Target, the SUKH-4 family immunity protein from Streptomyces: MRRPDAGALAASQLPEDTRTALTEAGLPARVPYFFTADDPAAPPAGGLFADVATHLRGAGTQAPPEVLDILAGYVRVGTDGLYTLAVQCTAPEDDPNQLGTLWAVQPSTGGARFVNRSVAAYLRSLTLLVTTRRQLAGLDPYAAGAAVAAFQEQLVALDAWSLDDPDNWWSLVTEQMWHGLF
Starting binder, the first incumbent: SRRKRRFAEIVAYFINWAIEMAEDKGDPAYDELIRALEELKRDVREGKFSSEELEEIKAAIKALIKELSQ

No laboratory binding data stand behind this document: the structures and the outcomes alike are computed, and every effect described is a prediction.

## Trial 1: K58R

K58 sits on the binder's helix 3. What happens when this lysine gives way to arginine, which is also positive but bulkier at its tip?

Result: K58R is predicted to bind more weakly, and the incumbent stays. The binder's K58 hydrogen-bonds to the target's H179. R58 still lies against H179, but the hydrogen bond is gone. Losing that polar contact probably costs more than the retained touch gives back.

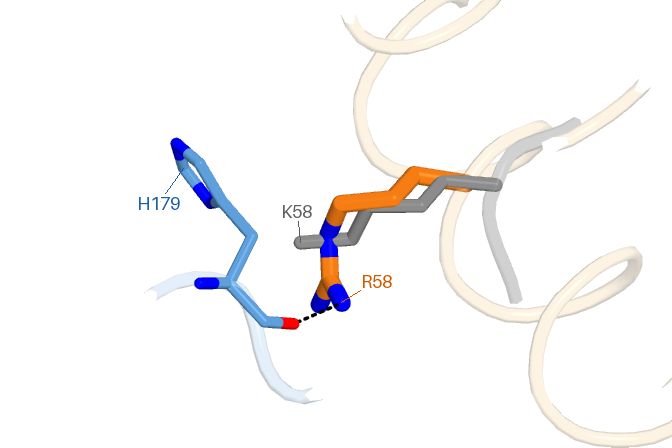
Close-up of K58R beside the target's H179, with the old side chain in gray, the new one in orange and the target in blue. The close-ups each come from a single predicted structure, whose polar contacts are dashed; only those that persist from model to model count as bonds in the text.

## Trial 2: R6K

R6 is on helix 1 of the binder. Does it matter which positive residue stands here, arginine or lysine?

Result: R6K leaves predicted affinity about where it was, so the incumbent stays. Both side chains form a salt bridge with the target's E175 and rest against L172, and K6 adds a hydrogen bond to the backbone of P166. The likely reason for the tie is that the positive charge facing E175 is kept.

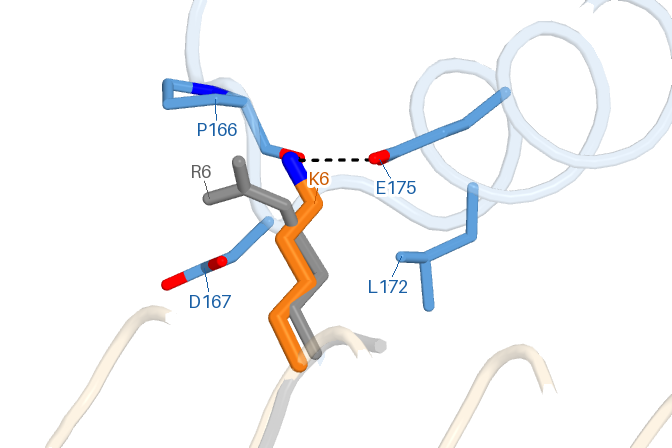
Close-up of R6K with the target's P166, D167, L172 and E175.

## Trial 3: R45M

R45 belongs to helix 2 of the binder. Can an uncharged, flexible methionine stand in for a charged arginine?

Result: R45M comes out level with the incumbent in the prediction and is not carried forward. Arginine and methionine both lie against the target's L82. L82 is greasy, so a nonpolar partner plausibly serves it as well as arginine's long chain does.

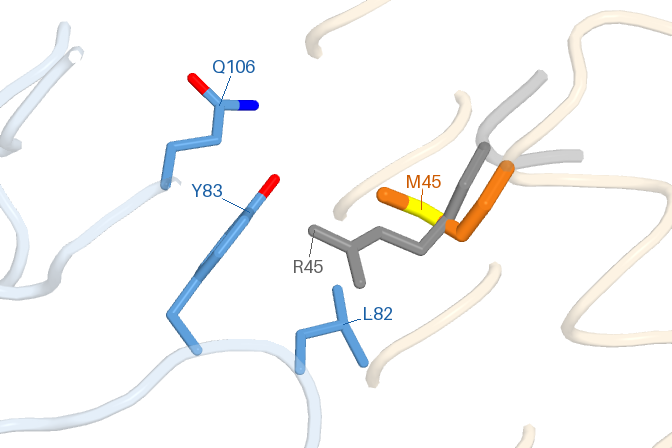
Close-up of R45M with the target's L82, Y83 and Q106.

## Trial 4: R45K

The same position again, now keeping the charge: is lysine a safe substitute for R45?

Result: R45K is predicted to impair binding, and the incumbent keeps its place. The contact at the site does not explain this, since K45 still touches the target's L82. Elsewhere, the binder's R6 now sits close to the target's R113, and two positive charges near each other may be part of the cost.

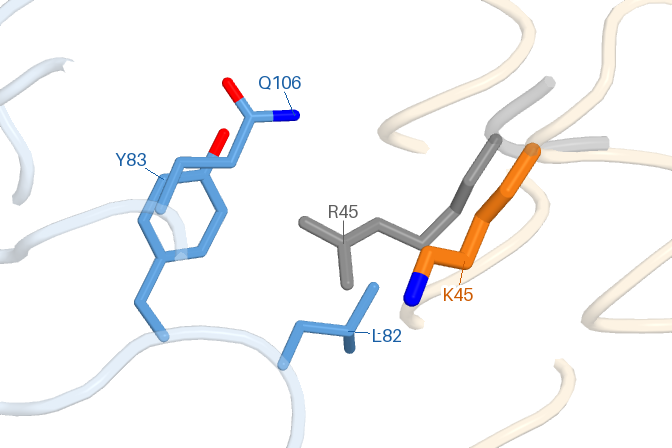
Close-up of R45K with the target's L82, Y83 and Q106.

## Trial 5: K41E

K41 is also on helix 2. What does reversing its charge, from positive lysine to negative glutamate, do?

Result: K41E comes out behind in the prediction, so the incumbent stays. K41 only grazes the target's G81 and L82, and E41 only grazes L82, so the local contacts say little. Other contacts shift too: the binder's E9 no longer lies against the target's Y83. The charge reversal may contribute, but this trial cannot separate it from those shifts.

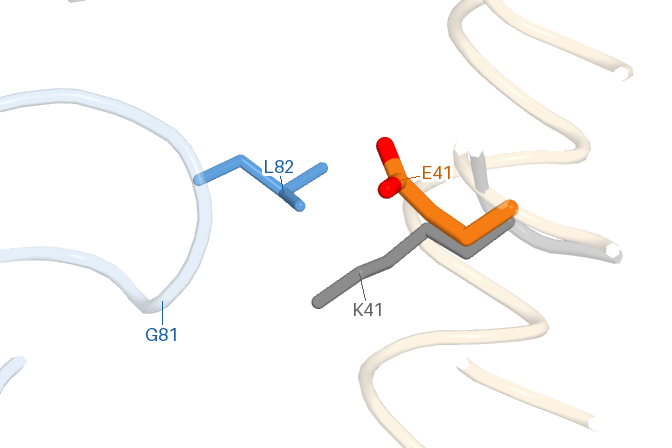
Close-up of K41E with the target's G81 and L82.

## Trial 6: E20K

E20 is on helix 1. What if this negative residue becomes a positive one?

Result: E20K is expected to reduce affinity greatly, and the incumbent stays. The binder's E20 forms a salt bridge with the target's R30, hydrogen-bonds to the backbone of Y33 and lies against Y33's side chain. The model cannot place K20 reliably, so no new contacts can be read. The simplest inference is that a positive lysine cannot pair with a positive arginine.

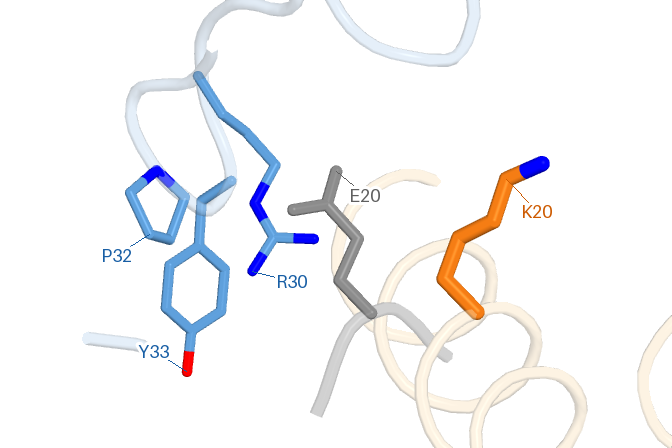
Close-up of E20K with the target's R30, P32 and Y33.

## Trial 7: R45I

Back to helix 2: does a stiffer, branched nonpolar residue suit position 45?

Result: R45I makes no real difference to predicted binding, and the incumbent is unchanged. I45 keeps the contact with the target's L82. As with methionine, a nonpolar side chain against a nonpolar leucine seems to be enough here.

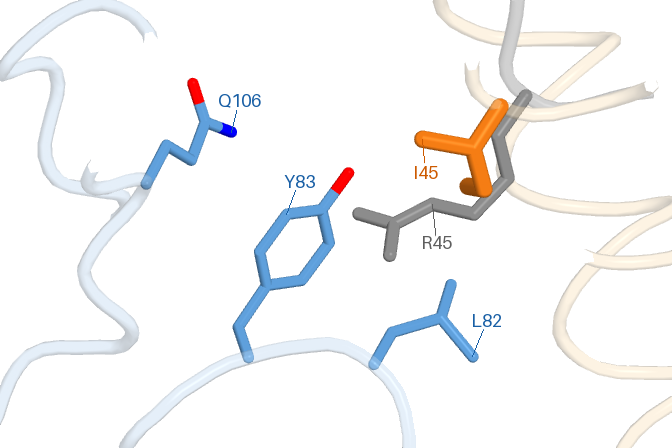
Close-up of R45I with the target's L82, Y83 and Q106.

## Trial 8: W17V

W17 is on helix 1, one turn before E20. What follows when the largest natural side chain is exchanged for a compact valine?

Result: W17V is predicted to bind far more tightly, and it becomes the new incumbent. The binder's W17 hydrogen-bonds to the target's Y33 and lies against it. V17 gives up the hydrogen bond but stays against Y33 and also reaches L181 and F182. A smaller nonpolar side chain probably fits better among these greasy and aromatic neighbors. K41 also gains a hydrogen bond to the backbone of G81, which may help.

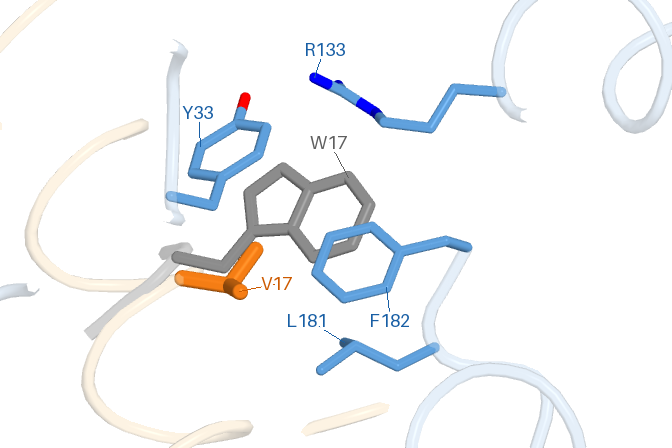
Close-up of W17V with the target's Y33, R133, L181 and F182.

## Trial 9: E20D

The incumbent now carries V17. If the negative charge at position 20 is kept but the side chain is shortened, is aspartate good enough?

Result: E20D is predicted to bind far more weakly, and the incumbent stays. D20 still touches the target's Y33, but both the salt bridge with R30 and the hydrogen bond to Y33's backbone disappear. Aspartate is one carbon shorter than glutamate, and probably falls short of these partners. Charge alone does not satisfy this position.

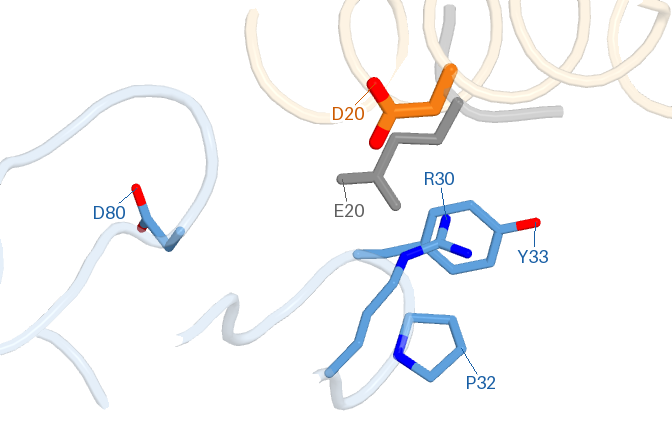
Close-up of E20D with the target's R30, P32, Y33 and D80.

## Trial 10: F14W

F14 is on helix 1. Does a larger aromatic residue do more here than phenylalanine?

Result: F14W neither gains nor loses appreciably in the prediction, and it is not adopted. In the incumbent, F14 lies against the target's H179 and L181. W14 keeps L181, leaves H179 and hydrogen-bonds to Q176. A broad, mostly nonpolar ring is present in both cases, which may be why the exchange evens out.

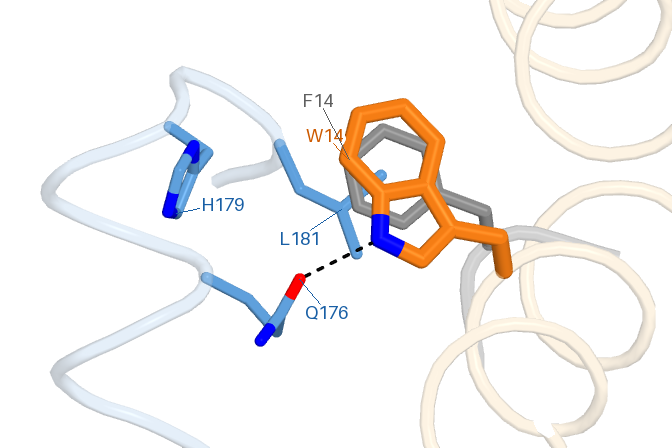
Close-up of F14W with the target's Q176, H179 and L181.

## Trial 11: N16Y

N16, on helix 1, is small and polar. Is there room for a tyrosine?

Result: N16Y is predicted to impair binding severely, so the incumbent stays. The binder's N16 nestles against the target's G81 and L82. Y16 keeps G81, loses L82 and leans on Y33 instead, while the neighboring E20 loses its hydrogen bond to Y33's backbone. The added bulk probably disturbs a place that suits a small residue.

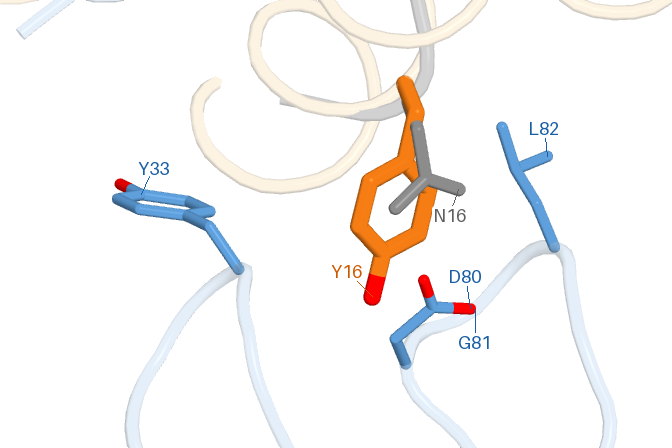
Close-up of N16Y with the target's Y33, D80, G81 and L82.

## Trial 12: E9S

E9 lies near the start of helix 1. Can a short, neutral serine replace this longer, charged glutamate?

Result: E9S comes out far behind in the prediction, and the incumbent is kept. The binder's E9 hydrogen-bonds to the target's Y83. S9 makes only glancing contact with L82, Y83, R113 and L172. Serine is polar but short, and likely cannot reach the partner that glutamate holds.

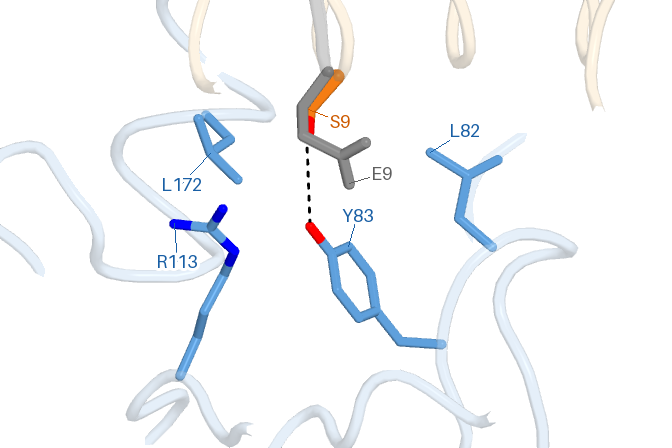
Close-up of E9S with the target's L82, Y83, R113 and L172.

## Trial 13: M21L

M21 is on helix 1, next to E20. Does the shape of a nonpolar residue matter here?

Result: M21L is predicted to bind about as well as the incumbent, which stays. Methionine and leucine both rest against the target's Y33. Nonpolar contact with that aromatic ring appears to be what counts, and either residue supplies it.

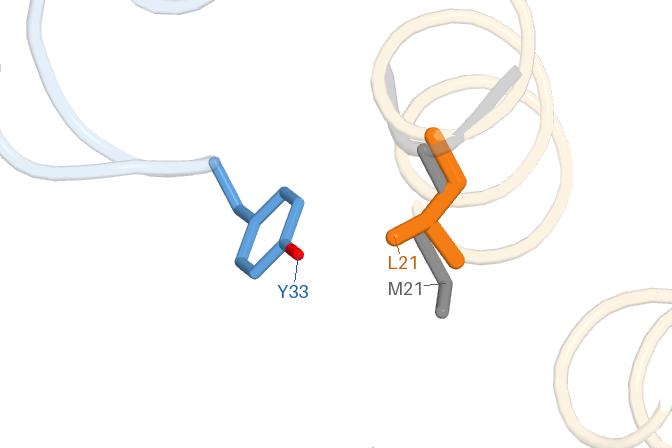
Close-up of M21L with the target's Y33.

## Trial 14: Y13K

Y13 is in the middle of helix 1. What happens when its aromatic ring is traded for lysine's long, flexible, charged chain?

Result: Y13K is expected to enhance affinity, and it joins V17 in the new incumbent. The binder's Y13 hydrogen-bonds to the target's D80 and touches D80, L82, Y83, L172 and Q176. K13 keeps L82 and Q176, adds F34, L181 and F182, and hydrogen-bonds to the backbone of Y33. Lysine probably succeeds by pairing a nonpolar chain with a polar tip, though several neighboring contacts shift as well.

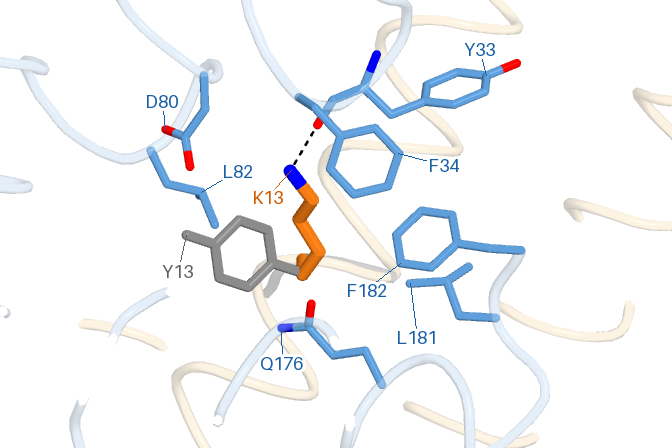
Close-up of Y13K with the target's Y33, F34, D80, L82, Q176, L181 and F182.

## Trial 15: V17A

Valine now holds position 17. Would a still smaller residue, alanine, do as well?

Result: V17A is predicted to bind more weakly, and the incumbent stays. The binder's V17 touches the target's Y33, L181 and F182, while A17 loses F182. Alanine is probably too small to fill the space. K13 also loses its hydrogen bond to Y33's backbone, so the cost may not all arise at position 17.

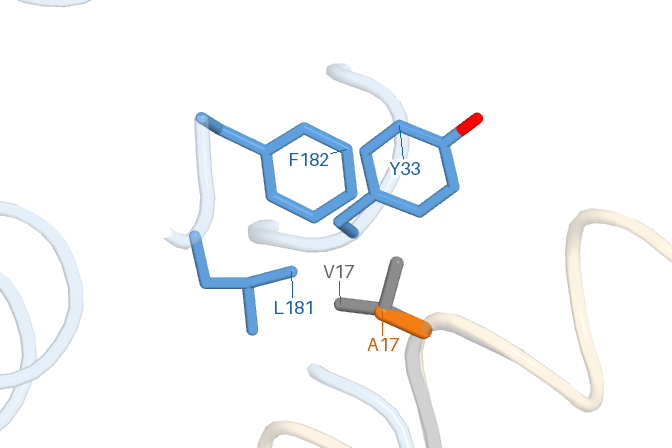
Close-up of V17A with the target's Y33, L181 and F182.

## Trial 16: I65M

I65 is on helix 3, at the edge of the interface. Does a longer nonpolar side chain help it reach the target?

Result: I65M brings no clear change in predicted affinity, and the incumbent stays. I65 only brushes the target's L181, whereas M65 settles against it. The better contact does not show up as tighter predicted binding. K13 loses its touch on F182, which may offset the gain.

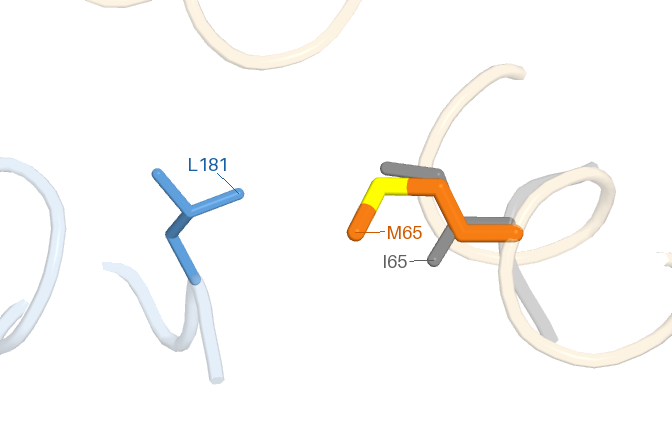
Close-up of I65M with the target's L181.

## Trial 17: M21I

Position 21 once more: how does a branched isoleucine compare with methionine?

Result: M21I is on a par with the incumbent in the prediction, and is not carried forward. I21 still rests against the target's Y33, as methionine and leucine do. A nonpolar residue of similar size again seems sufficient.

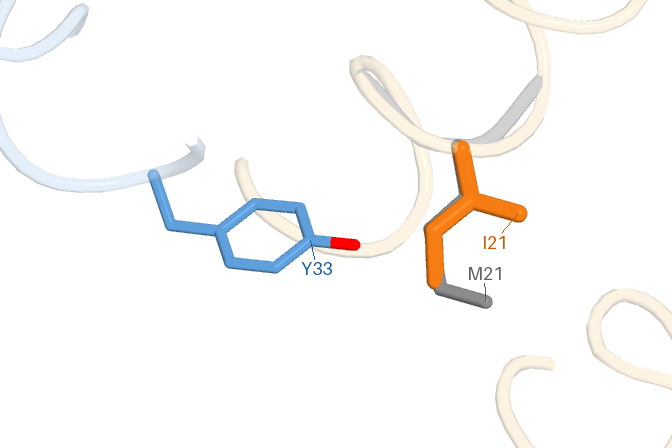
Close-up of M21I with the target's Y33.

## Trial 18: F14H

Tryptophan has already been tried at position 14. What of histidine, an aromatic residue that is smaller and more polar?

Result: F14H is expected to reduce affinity, and the incumbent stays. H14 keeps the target's L181 and gains Q176, but leaves H179. Its polar ring is probably a poorer match for this site than the broader nonpolar surface of phenylalanine or tryptophan. K13 also loses its hydrogen bond to Y33's backbone, so the cause remains partly open.

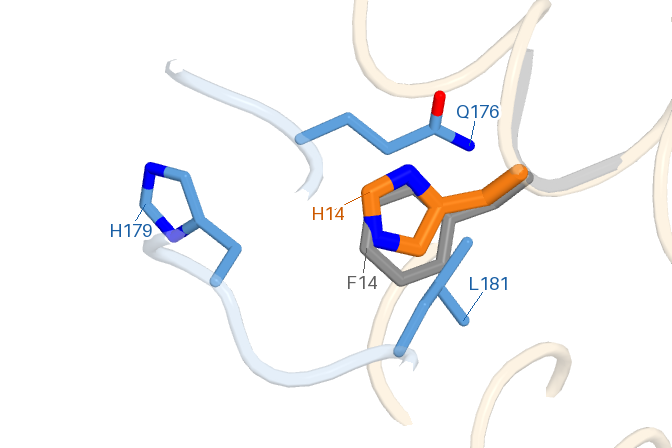
Close-up of F14H with the target's Q176, H179 and L181.

## The final design

The best design overall is the starting binder with two replacements, W17V and Y13K. It is predicted to bind far more tightly than the start.

Final binder: SRRKRRFAEIVAKFINVAIEMAEDKGDPAYDELIRALEELKRDVREGKFSSEELEEIKAAIKALIKELSQ

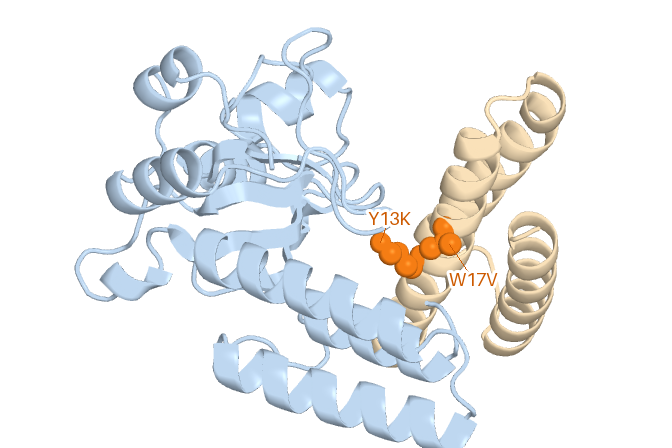
The whole final complex, with the target in pale blue, the binder in pale orange and the side chains that differ from the start as orange spheres.

## What this target wants from a binder

The predictions favor a binder whose helix 1 carries most of the interface. Position 17, facing the target's Y33, L181 and F182, favors a mid-sized nonpolar residue: valine comes out ahead of both tryptophan and alanine. Position 20 favors glutamate, with both the charge and the length to hold R30 and the backbone of Y33; lysine and aspartate each fail badly. Position 13 favors lysine over tyrosine, and position 9 favors glutamate, within reach of Y83, over serine. Position 16 favors small asparagine beside G81 and L82, and tyrosine there is best avoided.

Position 14 favors a large, mostly nonpolar ring, with phenylalanine and tryptophan level and histidine behind. Position 21 accepts methionine, leucine or isoleucine against Y33. Position 6 accepts arginine or lysine, either of which can pair with E175.

The other helices add support. Position 58 favors lysine over arginine, next to H179. Position 45 accepts arginine, methionine or isoleucine against L82, while lysine does worse for reasons the contacts leave unclear. At position 41, an acidic residue is best avoided, though again the contacts explain little. A fuller contact at position 65 earns nothing by itself.